An exposed β-strand poses an awkward chemical problem. Its backbone offers hydrogen bonds, but water already satisfies them, so a binder has to replace that water with well-aligned partners while fitting its side chains around the strand. The site here is such a strand on the aldehyde-activating protein from Mesorhizobium, and the binder is an 87-residue miniprotein.

Target sequence: MPNDTRRSGSCLCGGIQFSVTGDPFRIGLCHCKDCRKASGSAFSAFAVWPLEAFETTGIVSSYGDRSFCPTCGGRVPLVRENEVEVTIGSLDEVPTEGLEPSYELWVNRREHWLQRLPAARQFEHDRVDDEPTNRTAGPISDGVETASSLPQRKSA

Starting binder: GARALAERLFAEQQEFAARRPGLVISPLATVPDDPGRDEVELFVRARGLSDEQNRRLREEFLRVAARRGLVPPTASPDRMRVRPRAQ

Predicted starting complex, target first:
């Protein structure tokens, strides 16, 4: 049976509400400057779902590829053509069971006081574009992978 | 501007959904705040429908919105973006 777990979330003021159902394609952390500036945190924690898993209502604002609530500034899911990116901090139930990151991006920007996630693949830049990694674990978790020949989604 | 258009389009999305009580429709309007961008992006999708059924749903919405003067008649269900009209 497919996983039918529904997770709800919202912006800070509750004016934008959403849900996702089932397993995400991938779950990651990103340490790049754009993610830091957009979130106000030392890193962004996110998970990506298929578009059909996503339900929402409201009027949101965007800047570049970032979506947020115009009233409170809270991050809200970013809708792409076939998938939706959710910042994990937007989810209502915490701690989030089953949403453990499998990779980290831009690890040369990680604050010195943060420890790497030992089971997560470590990328110098953006994720290698060969496949989503949330179902099948990537290769080794203790090395740093280079992706210099791939397009950079987060160029900070 | 784009925010005023988005408010009108979202209201139309909500009324469109209300007229179809057998569907659970997700209406969303996205307002760009980047300098030089002015297209409102629309999201209309119903729970449990196939991609083709949802495309037809978006076509139907666009026809309703066009009759209300909110979108041009050439608006595409594959790229739901609408530029605000001058004045």
């Amino acid at each position: 049976m497919p996983n039918d777990t529904r997770r709800s979330g919202s912006c800070l003021c509750g004016g934008i509400q959403f849900s996702v159902t089932g397993d995400p394609f991938r779950i990651g952390l990103c340490h790049c400057k754009d993610c830091r500036k957009a979130s106000g945190s030392a890193f962004s924690a996110f998970a990506v779902w298929p578009l059909e898993a996503f339900e929402t209502t409201g009027i949101v604002s965007s800047y570049g590829d970032r979506s947020f609530c115009p009233t409170c500034g809270g991050r809200v899911p970013l809708v792409r053509e076939n998938e939706v990116e959710v910042t994990i901090g937007s989810l209502d139930e915490v701690p989030t069971e089953g949403l453990e990151p499998s990779y980290e991006l831009w690890v040369n920007r990680r604050e010195h006081w943060l420890q790497r996630l030992p089971a997560a693949r470590q990328f110098e830049h953006d994720r290698v574009d060969d496949e989503p990694t949330n179902r099948t674990a990537g290769p080794i978790s203790d090395g740093v992978e280079t992706a210099s020949s791939l397009p950079q989604r987060k160029s900070a | 501007g784009a925010r005023a258009l988005a408010e009108r389009l979202f209201a139309e999305q909500q009324e469109f959904a209300a007229r179809r009580p057998g569907l659970v429709i997700s209406p969303l309007a996205t307002v760009p705040d980047d300098p030089g961008r002015d297209e409102v992006e629309l999201f209309v999708r119903a729970r449990g429908l196939s991609d083709e059924q949802n495309r037809r749903l978006r076509e139907e919405f666009l026809r309703v919105a066009a009759r209300r003067g909110l979108v041009p008649p050439t608006a595409s269900p594959d790229r739901m973006r609408v530029r605000p009209r001058a004045q």

All structures and binding outcomes here are computational estimates, and none has been measured.

In the starting model, the binder's first strand pairs with the target from Thr56 to Ser62, with its first helix and second strand packed alongside. Each variant is compared with the parent, the best design so far, which stays in place unless a variant improves on it.

## Positions 24 and 45

The binder's loop residue Val24 grazes target Glu55, and Arg45, on the second strand, packs against target Glu52. What do V24I and R45E do together?

Prediction: The pair is severely damaging, leaving no reliable bound model. Glu45 may be repelled by Glu52, though its effect cannot be separated from that of Ile24.

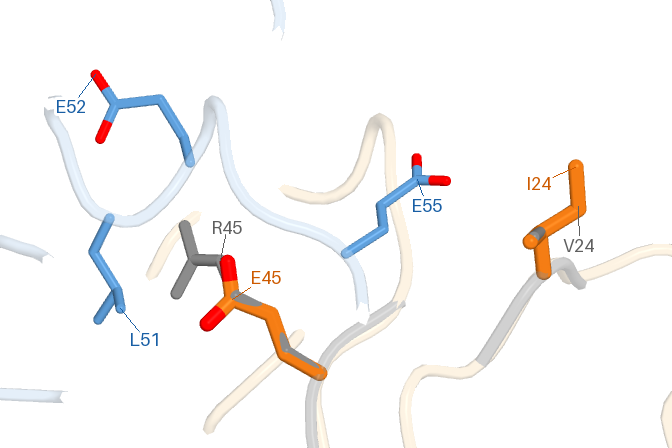
R45E and V24I, overlaid on the parent's pose near target Leu51, Glu52 and Glu55, with old side chains gray, new ones orange and target residues blue. The close-ups each come from a single predicted structure, whose polar contacts are dashed; the text counts only contacts that most of the models share.

## Position 31

Val31, on the binder's first strand, makes backbone hydrogen bonds with target Val60 and Ser62. How does V31R fare?

Prediction: This mutation is expected to be highly damaging, and no convincing complex forms. Arginine has the same backbone groups, so the loss may reflect valine's compact, β-branched shape, which favors a strand.

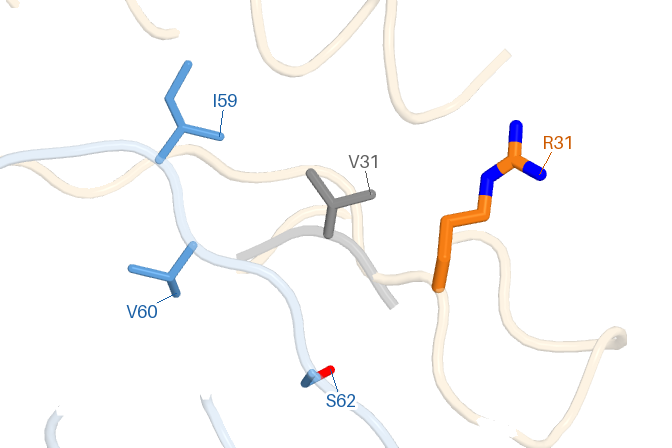
V31R on the parent's pose, with target Ile59, Val60 and Ser62.

## Position 45

What happens with R45Y, which replaces the binder arginine lying against target Glu52?

Prediction: Tyrosine is tolerated, with essentially no change. It packs against both Leu51 and Glu52, so extra packing may offset the lost charge. The parent keeps Arg45.

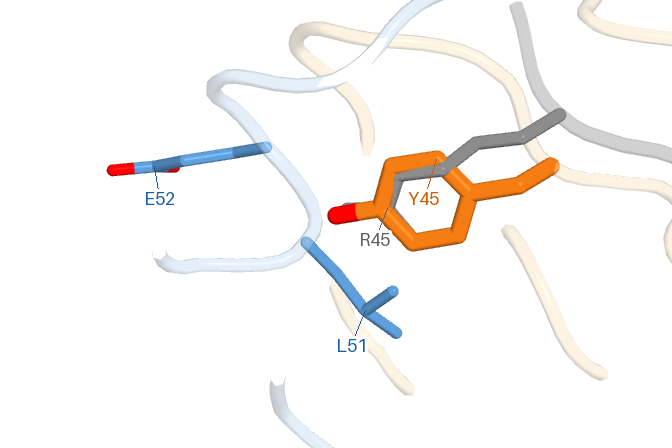
R45Y with target Leu51 and Glu52.

## Position 28

Leu28, in the binder's pairing strand, rests on target Thr56, Gly58 and Val60. What follows from L28E?

Prediction: Glutamate is severely damaging, and the binder finds no dependable placement. Pressing a charge against this uncharged patch probably costs too much lost hydration.

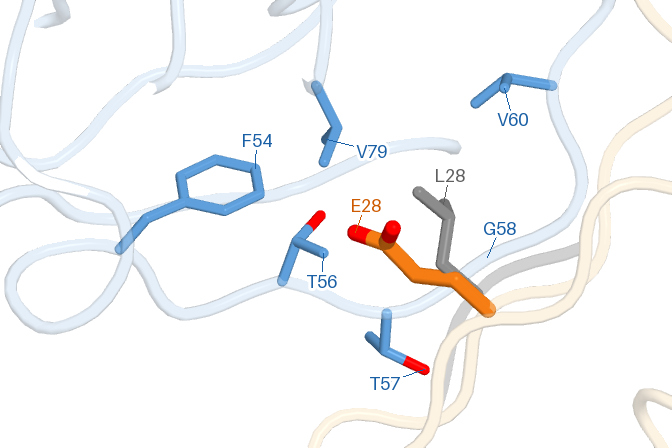
L28E on the parent's pose, with target Phe54, Thr56, Thr57, Gly58, Val60 and Val79.

## Positions 10 and 26

Phe10, on the binder's first helix, covers target Gly58 and Ile59. Its strand residue Ser26 touches Glu55 and hydrogen-bonds to the Thr56 backbone. What about F10N with S26T?

Prediction: Together they are very damaging, with no trustworthy complex. Losing the aromatic cover is a plausible cause, but threonine could also contribute.

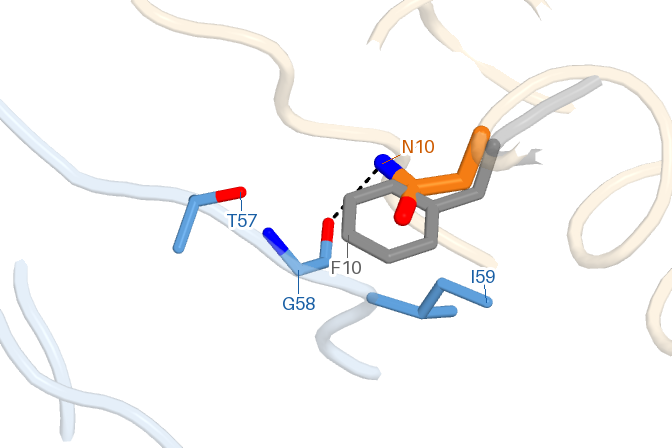
F10N with target Thr57, Gly58 and Ile59.

## Position 35

Pro35 sits in a binder loop against target Tyr63. What does P35W bring?

Prediction: The swap is expected to be severely damaging, and the bound pose becomes uncertain. Proline restricts the backbone, and a bulky tryptophan may disturb the loop's shape.

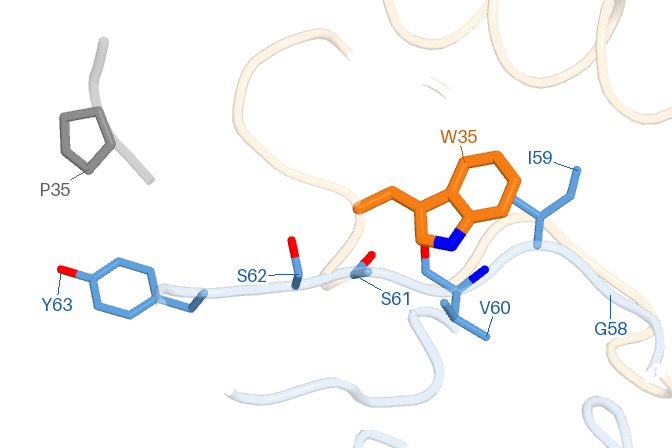
P35W on the parent's pose, with target residues Gly58 through Tyr63.

## Serine at position 28

How does L28S change the patch where binder Leu28 meets target Thr56, Gly58 and Val60?

Prediction: Serine is damaging, though less so than glutamate. It touches Thr56 and hydrogen-bonds to the Gly58 backbone, but seems too short to reach Val60. Binder Ser26 also loses its hydrogen bond to Thr56.

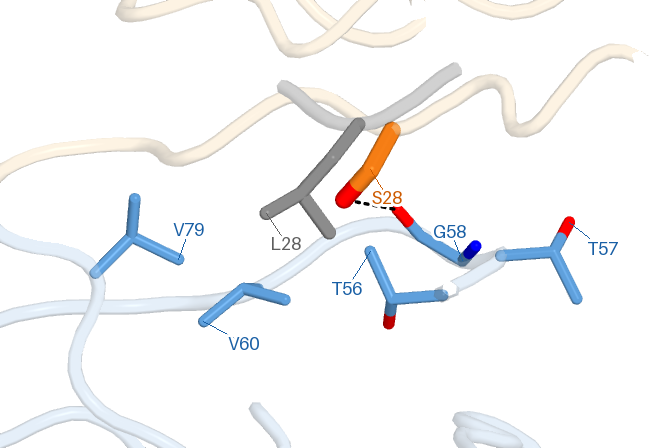
L28S with target Thr56, Thr57, Gly58, Val60 and Val79.

## Position 37

The binder's loop residue Arg37 only brushes target Ser62 and Gly64. What is the effect of R37W?

Prediction: The modelled effect is damaging. Tryptophan makes no lasting target contact, and binder Pro35 leaves Tyr63, suggesting that the loop shifts.

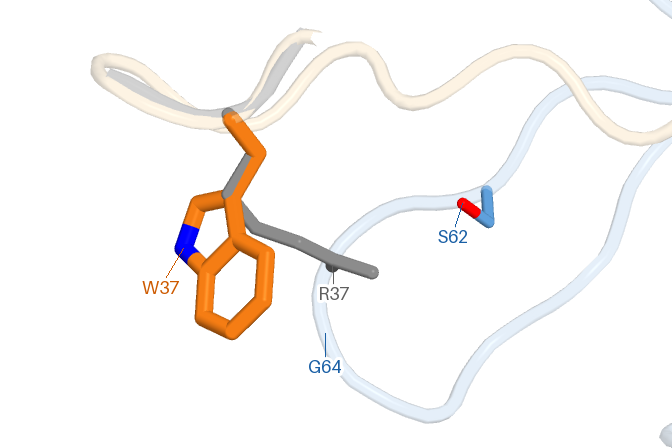
R37W with target Ser62 and Gly64.

## Position 6

Ala6, on the binder's first helix, lies just within reach of target Ile59. How does A6I do?

Prediction: Isoleucine is strongly damaging. It still only skims Ile59, while binder Arg3 loses its hydrogen bond to target Ser61. The added bulk may nudge the helix, but the contacts hardly explain so large a drop.

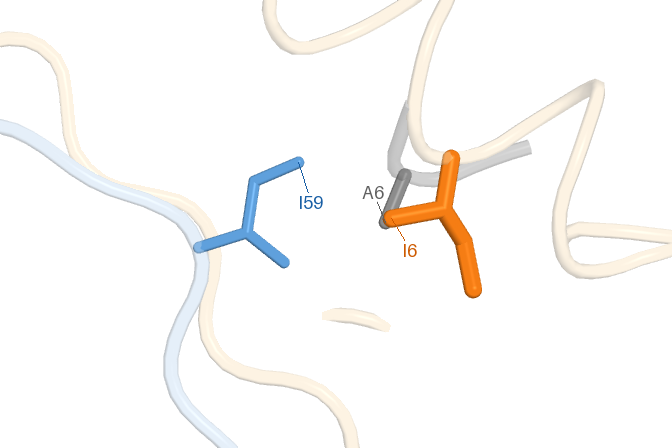
A6I with target Ile59.

## Positions 30 and 35

Binder Thr30 packs on target Val60 from the pairing strand, and Pro35 meets Tyr63. What comes of T30V plus P35S?

Prediction: The combination is severely damaging and gives no credible bound structure. Valine removes a hydroxyl and serine probably loosens the loop; either could be responsible.

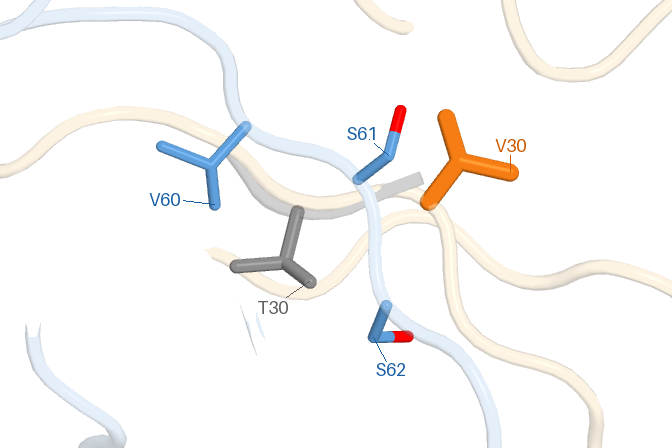
T30V on the parent's pose, with target Val60, Ser61 and Ser62.

## Position 27

Pro27, in the binder's pairing strand, packs on target Thr57 and makes a backbone hydrogen bond with Gly58. What does P27R do?

Prediction: Arginine is advantageous, and this variant becomes the parent. It keeps those contacts and adds a backbone hydrogen bond with Thr56. Proline lacks an amide hydrogen, so the gain likely comes from supplying that donor, with no evident role for the charge.

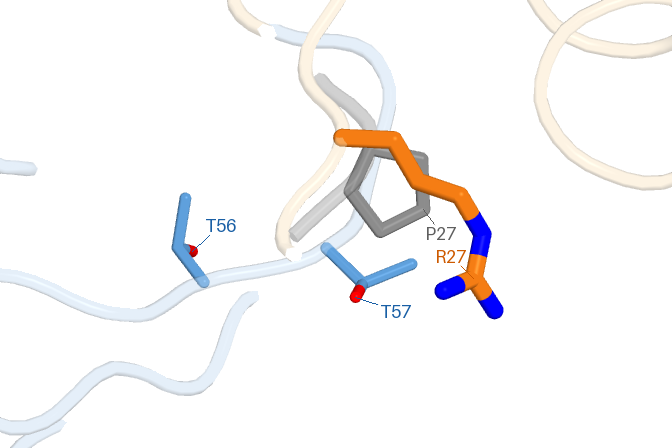
P27R with target Thr56 and Thr57.

## Positions 29 and 37

Binder Ala29 pairs through its backbone with target Gly58 and Val60, while Arg37 now grazes only Gly64. How do A29Y and R37N fare?

Prediction: This pair is expected to be damaging. Tyr29 keeps the pairing and adds packing on Ile59, but Asn37 has no stable target contact and binder Pro35 leaves Tyr63. The loop change echoes R37W, although neither mutation is isolated here.

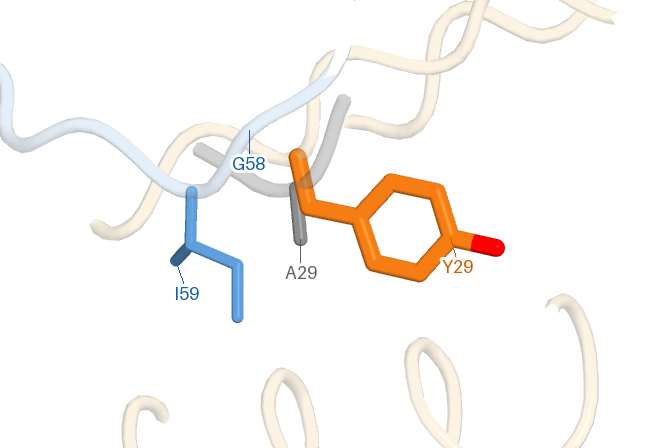
A29Y with target Gly58 and Ile59.

## Positions 31 and 45

Binder Val31 pairs with target Val60 and Ser62, and Arg45 lies against Glu52. What if V31K and R45M arrive together?

Prediction: The result is highly damaging, with no reliable docked arrangement. As with V31R, a long cation replaces valine, which makes Lys31 the likelier suspect without clearing Met45.

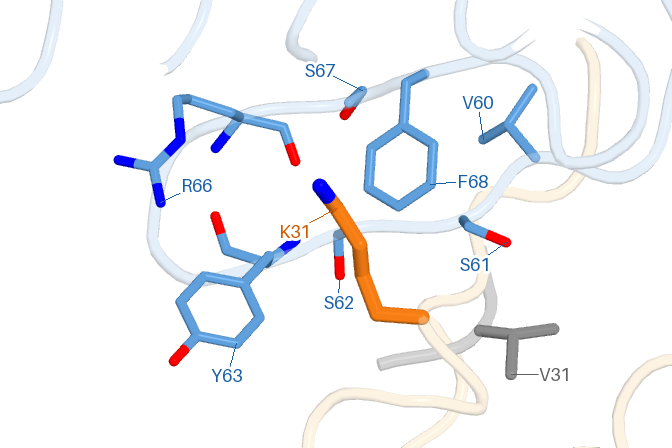
V31K on the parent's pose, with target Val60 through Tyr63 and Arg66 through Phe68.

## Positions 28 and 33

Binder Leu28 covers target Thr56, Gly58 and Val60. In the loop, Asp33 hydrogen-bonds to target Ser61 and pairs with the Ser62 backbone. What do L28Q and D33Q yield?

Prediction: The two are advantageous together, and both pass into the new parent. Gln28 packs on Thr56 and Val60 and hydrogen-bonds to Thr56. Gln33 gives up the Ser61 bond but packs on Ser62, keeping the backbone pairing. Binder Pro35 leaves Tyr63 here too, so that contact appears dispensable.

Glutamine may suit position 28 because it is longer than serine and, unlike glutamate, neutral. Still, the credit belongs to the pair.

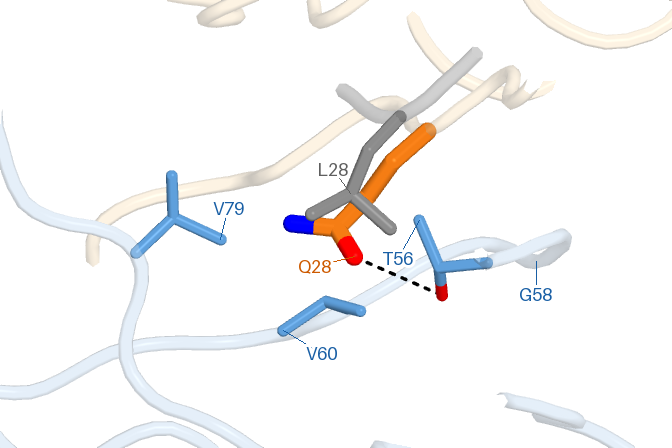
L28Q with target Thr56, Gly58, Val60 and Val79.

## Position 29

What does A29D do where the binder's alanine pairs with target Gly58 and Val60?

Prediction: Aspartate is severely damaging, even though the backbone bonds survive. Binder Arg27 trades packing on Thr57 for a hydrogen bond. The contacts explain little, but aspartate is a poor strand former and may be costly to dehydrate here.

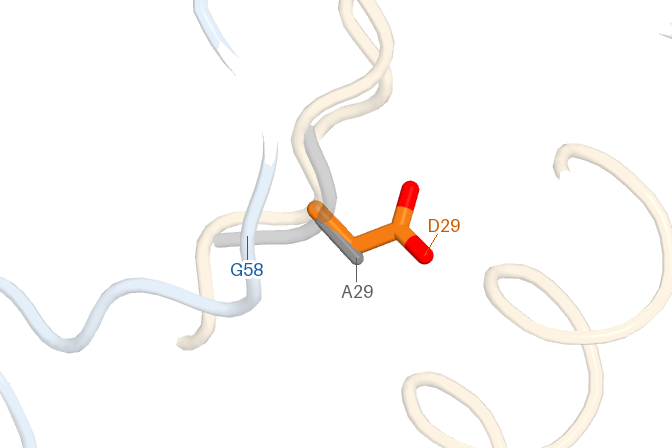
A29D with target Gly58.

## Positions 10 and 29

Binder Phe10 now spans target Thr57, Gly58 and Ile59, and Ala29 pairs with Gly58 and Val60. How about F10L with A29L?

Prediction: A large, damaging effect is expected. Leu29 stays paired, but Leu10 no longer reaches Thr57. Binder Arg27 also loses its packing there, and Gln28 its hydrogen bond to Thr56. A broad ring and a small residue may fit this surface better than two leucines.

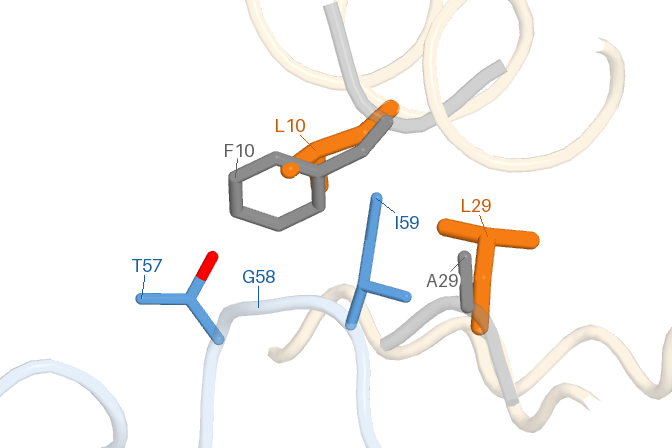
A29L and F10L with target Thr57, Gly58 and Ile59.

## Position 30

Binder Thr30 leans on target Val60. What does T30S change?

Prediction: Removing the methyl group is damaging. Serine only brushes Val60 and Ser62, and binder Gln28 loses its hydrogen bond to Thr56. Threonine's branch probably provides packing and steadies the strand.

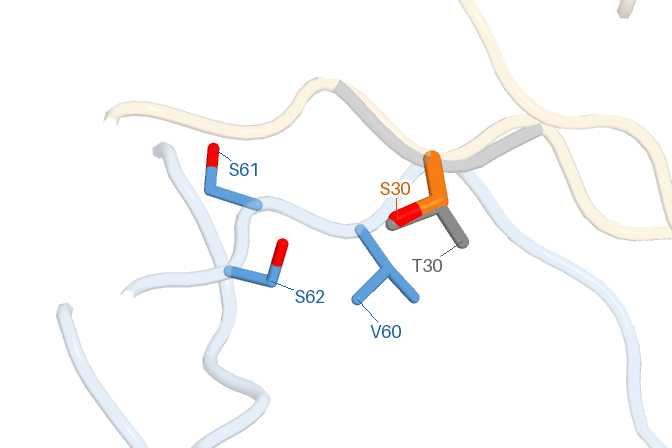
T30S with target Val60, Ser61 and Ser62.

## Positions 30 and 32

Beside Thr30 and its contact with target Val60, binder Pro32 just touches Ser62. What results from T30I with P32E?

Prediction: This variant is expected to be damaging. Ile30 still packs on Val60, Glu32 remains marginal, and binder Gln33 gains a hydrogen bond to Ser61. These contacts do not account for the decline; losing the hydroxyl or proline's rigidity might.

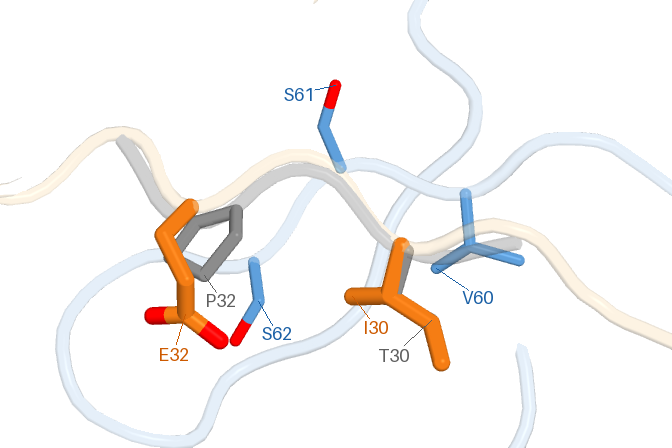
T30I and P32E with target Val60, Ser61 and Ser62.

## What this target wants

The best design carries P27R, L28Q and D33Q. It has a confidently modelled interface and is predicted to bind far better than the starting design.

Final binder: GARALAERLFAEQQEFAARRPGLVISRQATVPQDPGRDEVELFVRARGLSDEQNRRLREEFLRVAARRGLVPPTASPDRMRVRPRAQ

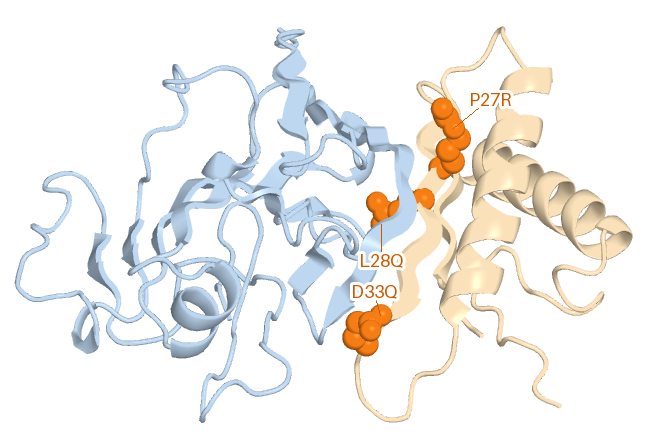
The final complex, with the target pale blue, the binder pale orange and side chains that differ from the start as orange spheres.

The predictions favor a binder strand that pairs with the target from Thr56 to Ser62, using the backbone at binder positions 27, 29, 31 and 33. Position 27 benefits from an amide hydrogen, while 29 does best with small alanine and 31 with branched valine. Over target Val60, the models prefer threonine at 30 and a neutral side chain with enough reach at 28, ideally glutamine combined with Gln33.

Around that strand, the best design keeps binder Phe10 over target Thr57 to Ile59, Ser26 bonded to Thr56, and Asp34 against Tyr63 and Gly64. Binder Phe43 covers target Leu51, Phe54, Thr56 and Val79, and Arg47 forms a salt bridge with Glu55, though neither was varied. Position 45 accepts arginine or tyrosine.

The predictions argue against acidic residues at binder positions 28 and 29, long cations at 31, shorter side chains at 28 and 30, extra bulk at 6, and tryptophan at 35 or 37.